# Side-chain substitutions in a minibinder against an NRDE family protein

A phenylalanine on a β-strand, with arginine-rich loops nearby, marked the binding site on the target, an NRDE family protein from Alphaproteobacteria. All structures and outcomes described here were computed, and none was tested experimentally.

Target sequence: MCVAAVAWHAHPDWPLLVAANRDEFHARPSAPLARWQDGSGIVAGRDCLGGGTWLGVAESGRKAPGGMVLVTNYRVPEGSVPGRPSRGKLVTDLLQGREPGPIETMNPFNLIQVKGGEARFLTNHPQSTSRPLAPGLHGLSNGGFDLPWPKTLQVQQAVASWLSAAPNAADGLSALLDALRAETPDPRLAQPEQGPEPRFAPVFIRNPVYGTRCSTVIAVHRSGAGKIAERSFAPDGSTSGEIHIDLDWSEG

Starting binder: LDEALIEYGASESDREIVMDFFGNDAELSDFIIEGLKKGISITELLEQAINNPEFREKYFKAKQ

This is the structural model for those sequences.
């Protein structure tokens, strides 16, 4: 997961809105968005190599509120250390209400968890920190939480525009998916030196080796009706598929 | 590894990505260099590495 925006109680009718791109080597196998058939109750795409995910939801039920968990890698100069516990398994454990293992032993990450009417930010870098997520609009990428990188601000602006347009959920998700295709950074939103290297600066990364594999959007209405939509991409950046799933998602 | 990528015709964009992720790993670098000498593309070499259990565990399962 390389860029995301999360609107948490930023609008009276829309308690949760998420827009995100996952960037990865095209050679790394992934399964598209689905309701998982293993009894977990997870709705997500799947990393076939690690078996976990980068962004998923748990639908609400009789005894459980809706959940959402999103993780991004925190890039450090030392790079990733092989053999460490999976950050994708952390996502699936939290979606299922399971106690995760020691997060300080994982490669560096940022994470947002929503469960019921509460949301938190979790990181293990530079040290393990968990704190409430304030209502509002937030950005994640591969640096510190809420850093004003050009691409995170661009996705946050798309989410803000969606909310201000008094959206119809059925029509509005395509506009967010389209905004996640931006290959040109907007210099009016942030200075280039505040973000990653030019090759990672765009919202949508098109490259034959490493690029945007999918775009995912989640919208939850205060009635408890939600939707998750995912657009998948071929290595050349062309759309290879699109999946929409309706959700029962209430804060409880 | 960057010199070999240049010698065997990798684009500047591909070079930067490969060097960013793998440039400090001698074993994976040697694997990529050896394959490039045989005319195998970077994308195919990464597919081979992901399908090799040792490289997969060492270099790819640590990622999201």
């Amino acid at each position: 997961m390389c860029v995301a925006a999360v609107a948490w109680h930023a609008h009276p009718d829309w308690p949760l809105l998420v827009a995100a791109n996952r960037d990865e080597f095209h050679a790394r196998p992934s399964a598209p968005l689905a309701r998982w058939q293993d009894g977990s109750g997870i709705v997500a795409g799947r990393d076939c190599l690690g078996g976990g995910t980068w962004l998923g939801v748990a639908e609400s039920g009789r005894k459980a509120p809706g959940g959402m968990v999103l993780v991004t890698n925190y890039r450090v100069p030392e790079g990733s250390v092989p053999g460490r516990p999976s950050r994708g398994k952390l996502v699936t454990d939290l979606l299922q209400g399971r106690e995760p293992g020691p997060i300080e032993t994982m490669n560096p990450f940022n994470l947002i968890q929503v469960k019921g009417g509460e949301a938190r930010f979790l990181t293990n870098h530079p040290q393990s920190t968990s704190r409430p997520l304030a209502p509002g609009l937030h950005g994640l990428s591969n640096g510190g939480f809420d850093l004003p990188w050009p691409k995170t601000l661009q996705v946050q602006q798309a989410v803000a525009s969606w909310l201000s347009a008094a959206p119809n959920a059925a029509d509005g998700l395509s506009a967010l998916l389209d905004a996640l295709r931006a290959e040109t950074p907007d210099p009016r939103l942030a200075q280039p030196e505040q973000g990653p290297e030019p090759r990672f600066a765009p919202v949508f990364i098109r490259n034959p080796v490493y690029g945007t594999r999918c775009s995912t959007v989640i919208a939850v209405h205060r009635s408890g009706a939600g939707k998750i939509a995912e657009r998948s991409f071929a290595p050349d950046g062309s759309t290879s598929g699109e999946i929409h799933i309706d959700l029962d998602w209430s804060e409880g | 590894l960057d010199e070999a990528l240049i010698e065997y015709g990798a684009s500047e964009s591909d070079r930067e990505i490969v060097m960013d992720f793998f440039g400090n790993d001698a074993e994976l670098s040697d694997f990529i260099i050896e394959g490039l000498k045989k005319g195998i593309s970077i994308t195919e070499l990464l597919e081979q590495a992901i399908n090799n259990p040792e490289f997969r565990e060492k270099y790819f399962k640590a990622k999201q």

The helical, 64-residue binder met target F25, R199, N207 and Y210 with helix 2, while helix 5 and the tail lay against target R28, L49, P82 and R87. Each mutant was compared with the baseline, the best design up to that point. Residues are the binder's unless assigned to the target.

## D2E, D20E, K58R and K63N

The predicted effect of these substitutions was strongly positive, and the mutant became the baseline. In a shifted pose, the longer E20 kept the salt bridges to target R75 and R199 and added packing against both and against F200. Position 2 made no steady contact, R58 only grazed target P82, and N63 remained peripheral. Extra reach at position 20 may have helped, but it was not tested alone.

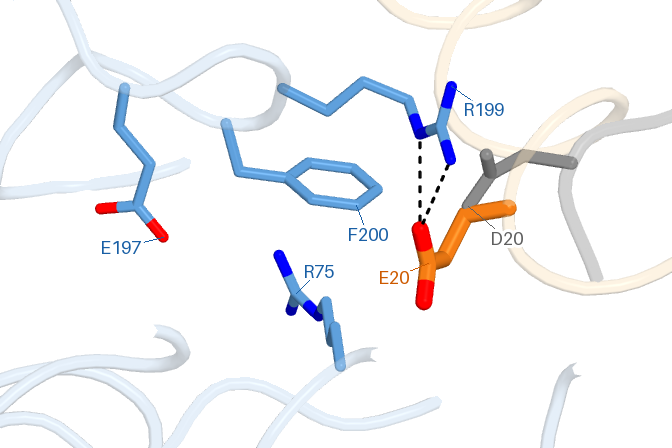
D20E near target R75, E197, R199 and F200, with the old side chain gray, the new one orange and target residues blue. Throughout, dashed lines are the polar contacts of just the one model drawn; the discussion ignores those that don't recur across predictions.

## E16R, T43Q, L46I and Q64R

This set was expected to hurt badly. No reliable pose emerged, leaving the new contacts unknown. E16 had lain against target R199, where an arginine could be repelled, but the other substitutions could equally have been responsible.

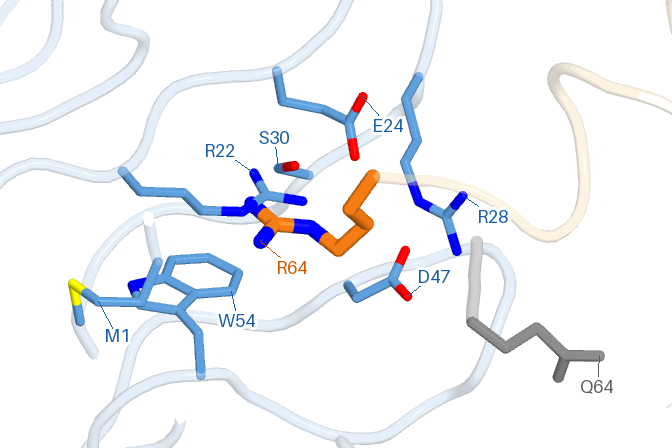
Q64R laid onto the earlier pose, near target R22, E24, R28 and D47.

## F60Y

Adding a hydroxyl was predicted to be deleterious. F60 had packed against target F25, A27, R28 and L49, whereas Y60 kept only L49. The pose shifted, and S13 and D14 lost their hydrogen bonds to target N207.

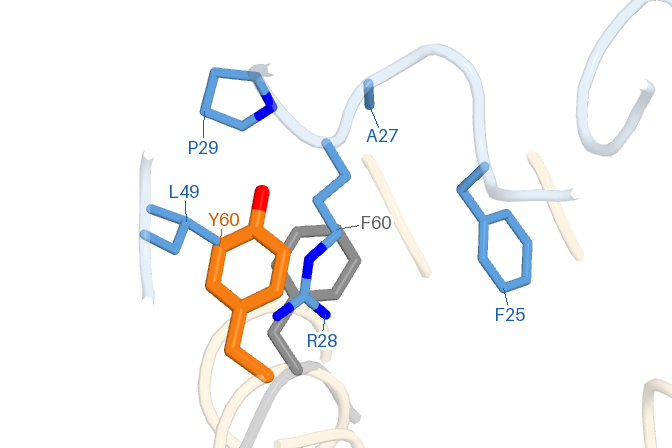
F60Y beside target F25, A27, R28 and L49.

## A26S, F55W and F60Y

With these substitutions, the modelled interaction got weaker. Neither position 26 nor 55 touched the target steadily, before or after, and Y60 retained only target R28 and L49. Again the binder shifted and the hydrogen bonds from S13 and D14 to target N207 were lost.

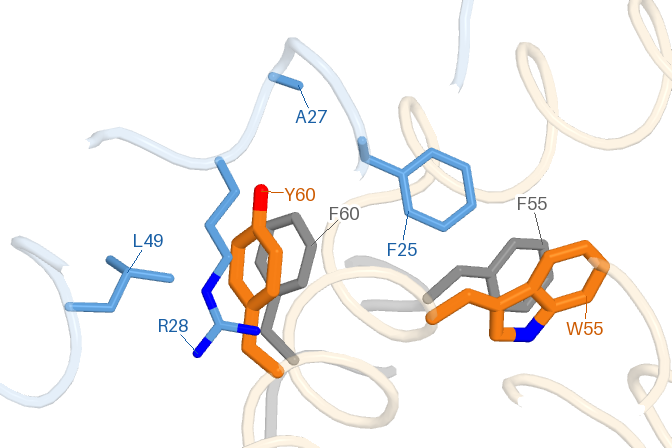
F60Y and F55W with target F25, A27, R28 and L49.

## L46M, E47K and F60Y

This combination was predicted to be beneficial and was carried forward. M46 packed on target V209 as leucine had, position 47 still only brushed it, and Y60 kept just target L49. Elsewhere, Y59 gained packing on target E24. Since F60Y alone had been unfavorable, its effect may have depended on the helix 4 substitutions.

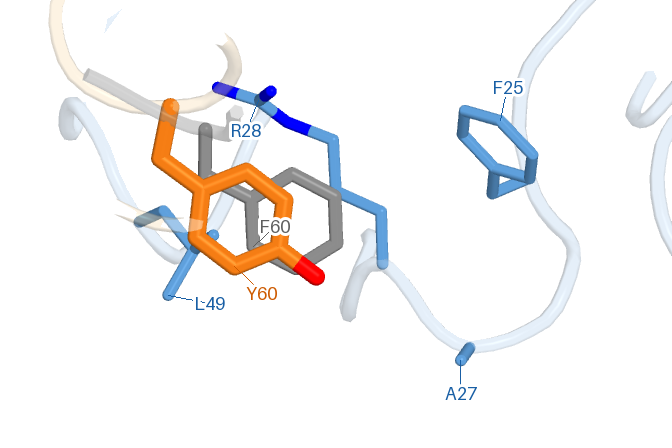
F60Y near target F25, A27, R28 and L49.

## F55W

The larger ring was predicted to be advantageous, and this mutant became the baseline. Position 55 had by now come to rest on target F25. Tryptophan kept that contact, and F22 also gained packing there, suggesting a fuller aromatic enclosure of the target's ring.

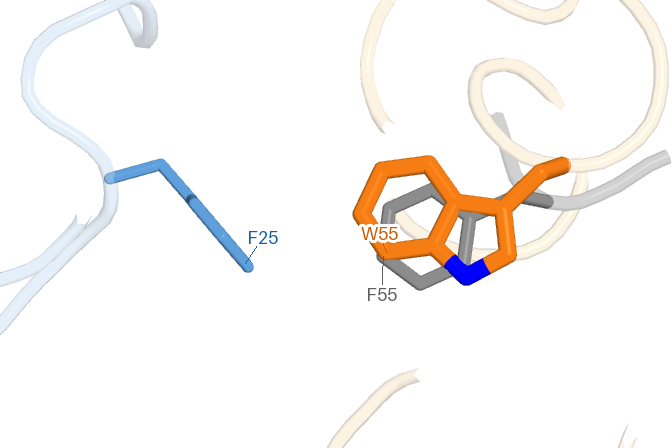
F55W against target F25.

## N63R

Arginine here was predicted to be highly damaging. N63 had made a backbone hydrogen bond to target R28, but R63 merely skimmed target R28, N73, R87 and Y210. A long cation probably suited this arginine-lined spot poorly.

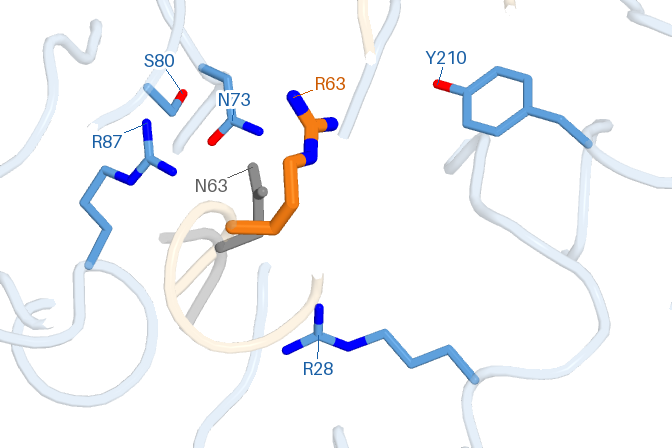
N63R among target R28, N73, S80, R87 and Y210.

## D14K, R58K, A62G and N63D

The modelled interaction became much weaker, and the binder adopted a different pose. K14 traded the hydrogen bond to target N207 for packing on P208 and V209, and K58 hardly reached target P82. G62 bonded to the backbone of target V76 instead of R87 and N107, while D63 lost the bond to target R28. No single cause could be assigned.

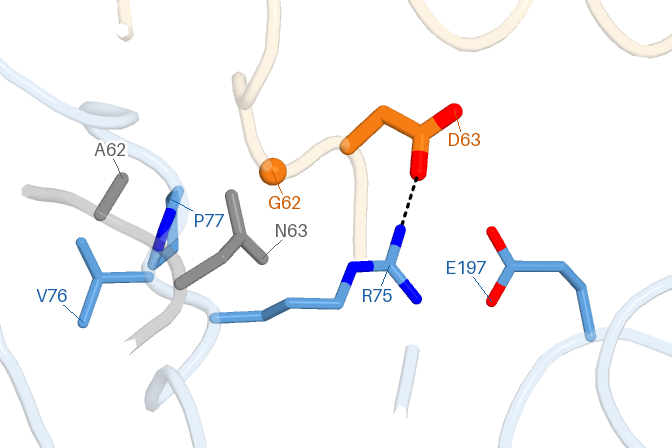
A62G and N63D near target R75, V76, P77 and E197, with the old binder laid onto the new pose.

## F21L

Removing this ring had a large negative predicted effect. Leucine still touched target F25 and Y210, but S13 lost its bond to target N207 and I17 left target F200. A flat aromatic side chain may have been needed to seat helix 2.

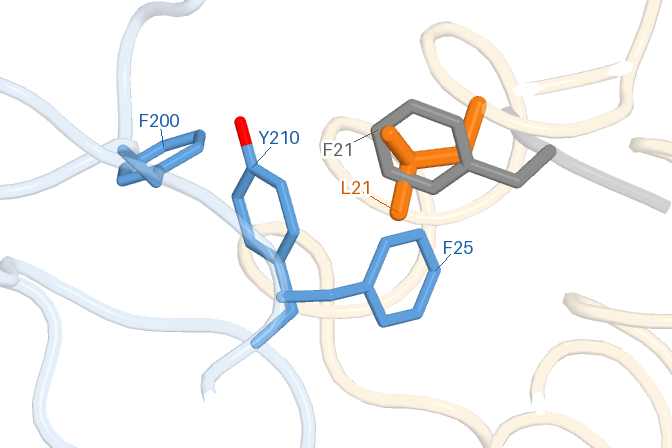
F21L with target F25, F200 and Y210.

## R58K

This exchange was predicted to be neutral, and R58 was retained. Lysine preserved the charge but scarcely met target P82, on which arginine had packed, so that contact appeared to matter little.

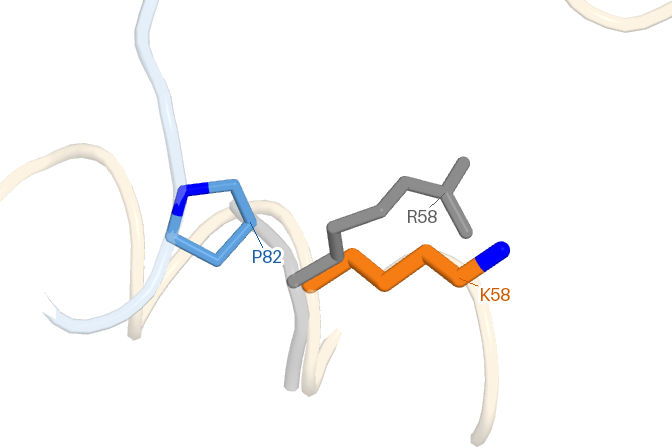
R58K beside target P82.

## Y60F

Restoring phenylalanine was expected to hurt. F60 kept target R28 and L49, adding packing on A27 and a backbone hydrogen bond to R28. However, K61 and Q64 lost hydrogen bonds to target G83 and S86, respectively. In this background, tyrosine may have positioned the tail better.

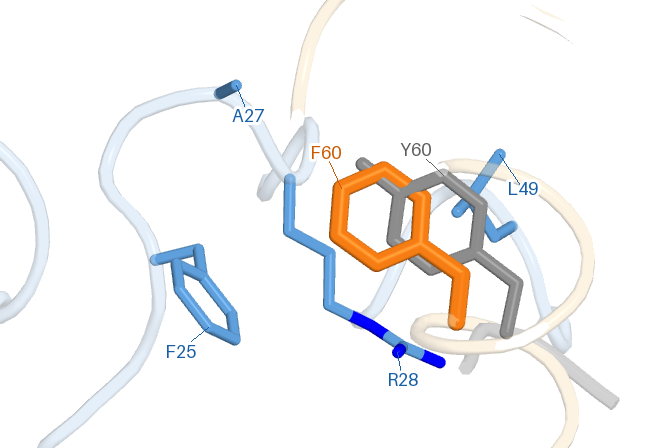
Y60F near target F25, A27, R28 and L49.

## Y59W

Tryptophan at this position was predicted to be strongly deleterious. Y59 had hydrogen-bonded to target E24 and packed on E24 and F25, whereas W59 kept only F25. W55 also lost its packing on target F25, so both the missing hydroxyl and the added bulk could have contributed.

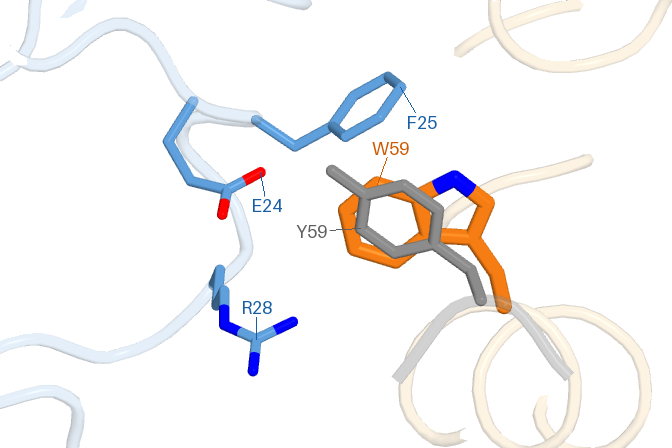
Y59W with target E24, F25 and R28.

## F21M

Methionine made the modelled interaction far weaker. It kept target F25 but lost Y210, and the pose shifted, breaking the bonds from S13 and D14 to target N207. As with leucine, hydrophobicity alone seemed insufficient.

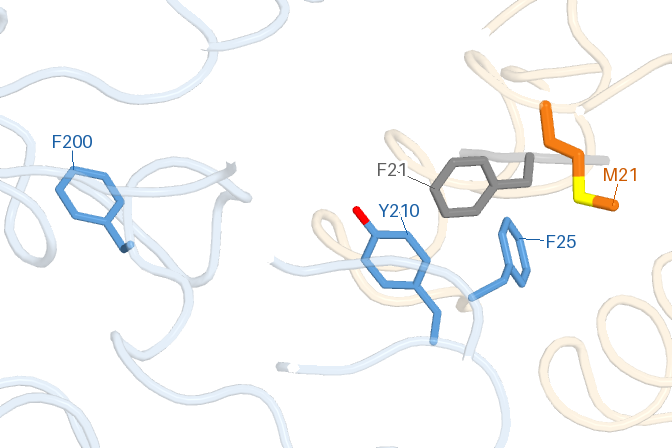
F21M beside target F25, F200 and Y210.

## Y60L

The predicted effect of leucine was sharply negative. L60 retained target L49, exchanged packing on R28 for a backbone hydrogen bond, and reached F25. Meanwhile, W55 came off target F25 and Y59 lost packing on target E24, suggesting that a ring at position 60 helped align helix 5.

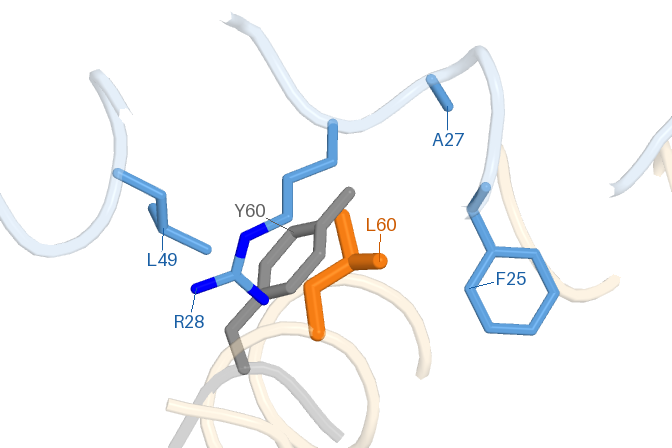
Y60L with target F25, A27, R28 and L49.

## S13F

This substitution was expected to hurt considerably. Serine's hydrogen bond to target N207 gave way to packing on I205 and N207, and E16 lost its contacts with target R199 and F200. The bulky ring presumably disturbed a place suited to a small polar group.

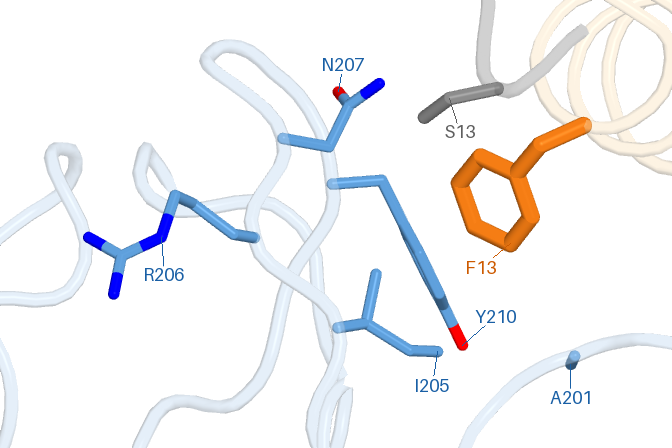
S13F near target A201, I205, R206, N207 and Y210.

## E16L, Y59F and Q64Y

Together, these were predicted to be very damaging. L16 moved from target R199 and F200 to E197 and A201, and F59 lacked the hydroxyl that had bonded to target E24. Y64 gave up backbone bonds to target S86, R87 and G88 for contacts including R28, D47 and T53. Each substitution removed polar contacts, and their effects could not be separated.

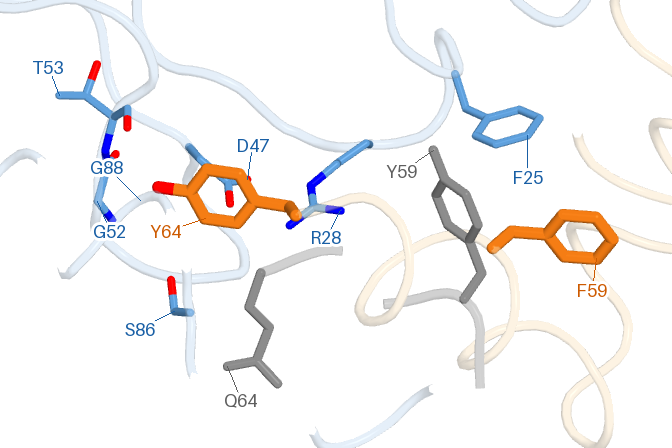
Q64Y and Y59F with target F25, R28, D47, T53, S86 and G88.

## I17D, K38P, I40A and N63K

The predicted effect was severely negative, with no dependable pose. I17D put a charge where isoleucine had packed on target F200, N207 and Y210, and N63K placed a cation by target R28. Positions 38 and 40 had made no steady contact, though proline in helix 3 might have disturbed the fold.

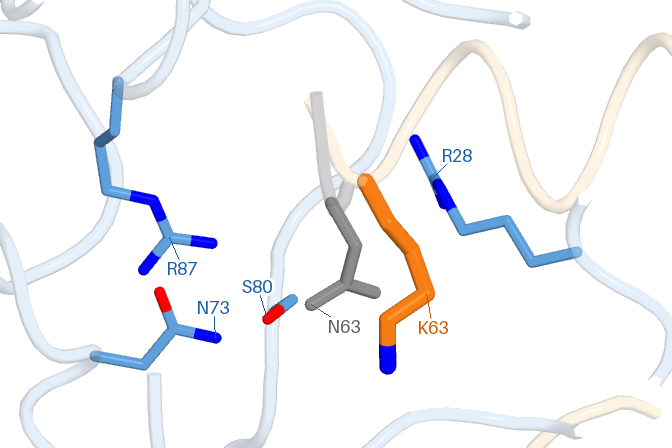
N63K near target R28, N73, S80 and R87.

## S13M, I17L, F21M and Q64H

This mutant was predicted to be highly deleterious and could not be placed with confidence. It altered the helix 2 face that had met target F25, F200, N207 and Y210, as well as the terminal residue by target S86. F21M had already been very unfavorable alone, so the other substitutions could not be judged.

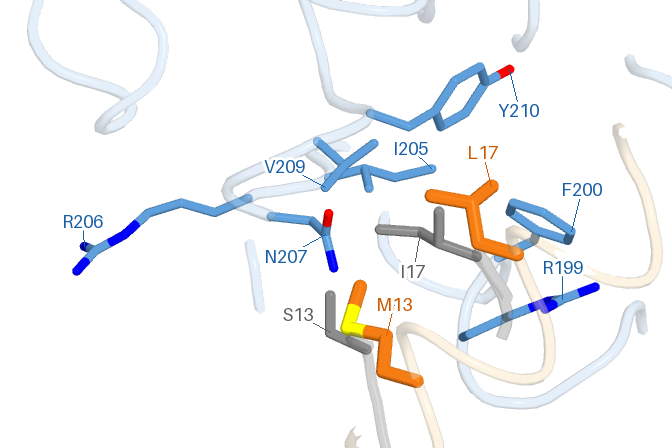
I17L and S13M with target R199, F200, N207, V209 and Y210.

## The resulting design

The best design was the F55W mutant, which also carried D2E, D20E, L46M, E47K, K58R, F60Y and K63N. Its modelled interaction was much stronger than the starting binder's, and its interface was predicted with confidence.

Final binder: LEEALIEYGASESDREIVMEFFGNDAELSDFIIEGLKKGISITELMKQAINNPEWRERYYKANQ

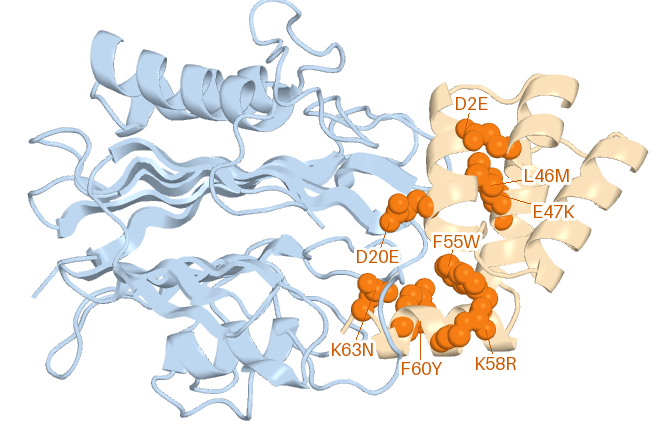
The final complex, with the target pale blue, the binder pale orange and side chains that differ from the start as orange spheres.

## What the predictions favored

The predictions favored an aromatic cluster around target F25: phenylalanine at 21, which also reached target Y210, tryptophan at 55, and tyrosine at 59 with its hydrogen bond to target E24. F22 and I50 completed this packing. Position 60 favored a ring against target R28 and L49, with tyrosine preferred only in the later background.

Along helix 2, the favored design kept polar S13 and D14 at target N207, hydrophobic I17 against target F200 and Y210, and acidic E16 and E20 by target R199, with E20 also pairing with R75. Of these, only position 13 was varied alone. Residues 61 to 64 held the target largely through backbone hydrogen bonds, with neutral asparagine preferred at 63, while position 58 accepted either arginine or lysine.

The predictions argued against aliphatic replacements at 21 or 60, a bulky ring at 13, tryptophan at 59 and arginine at 63.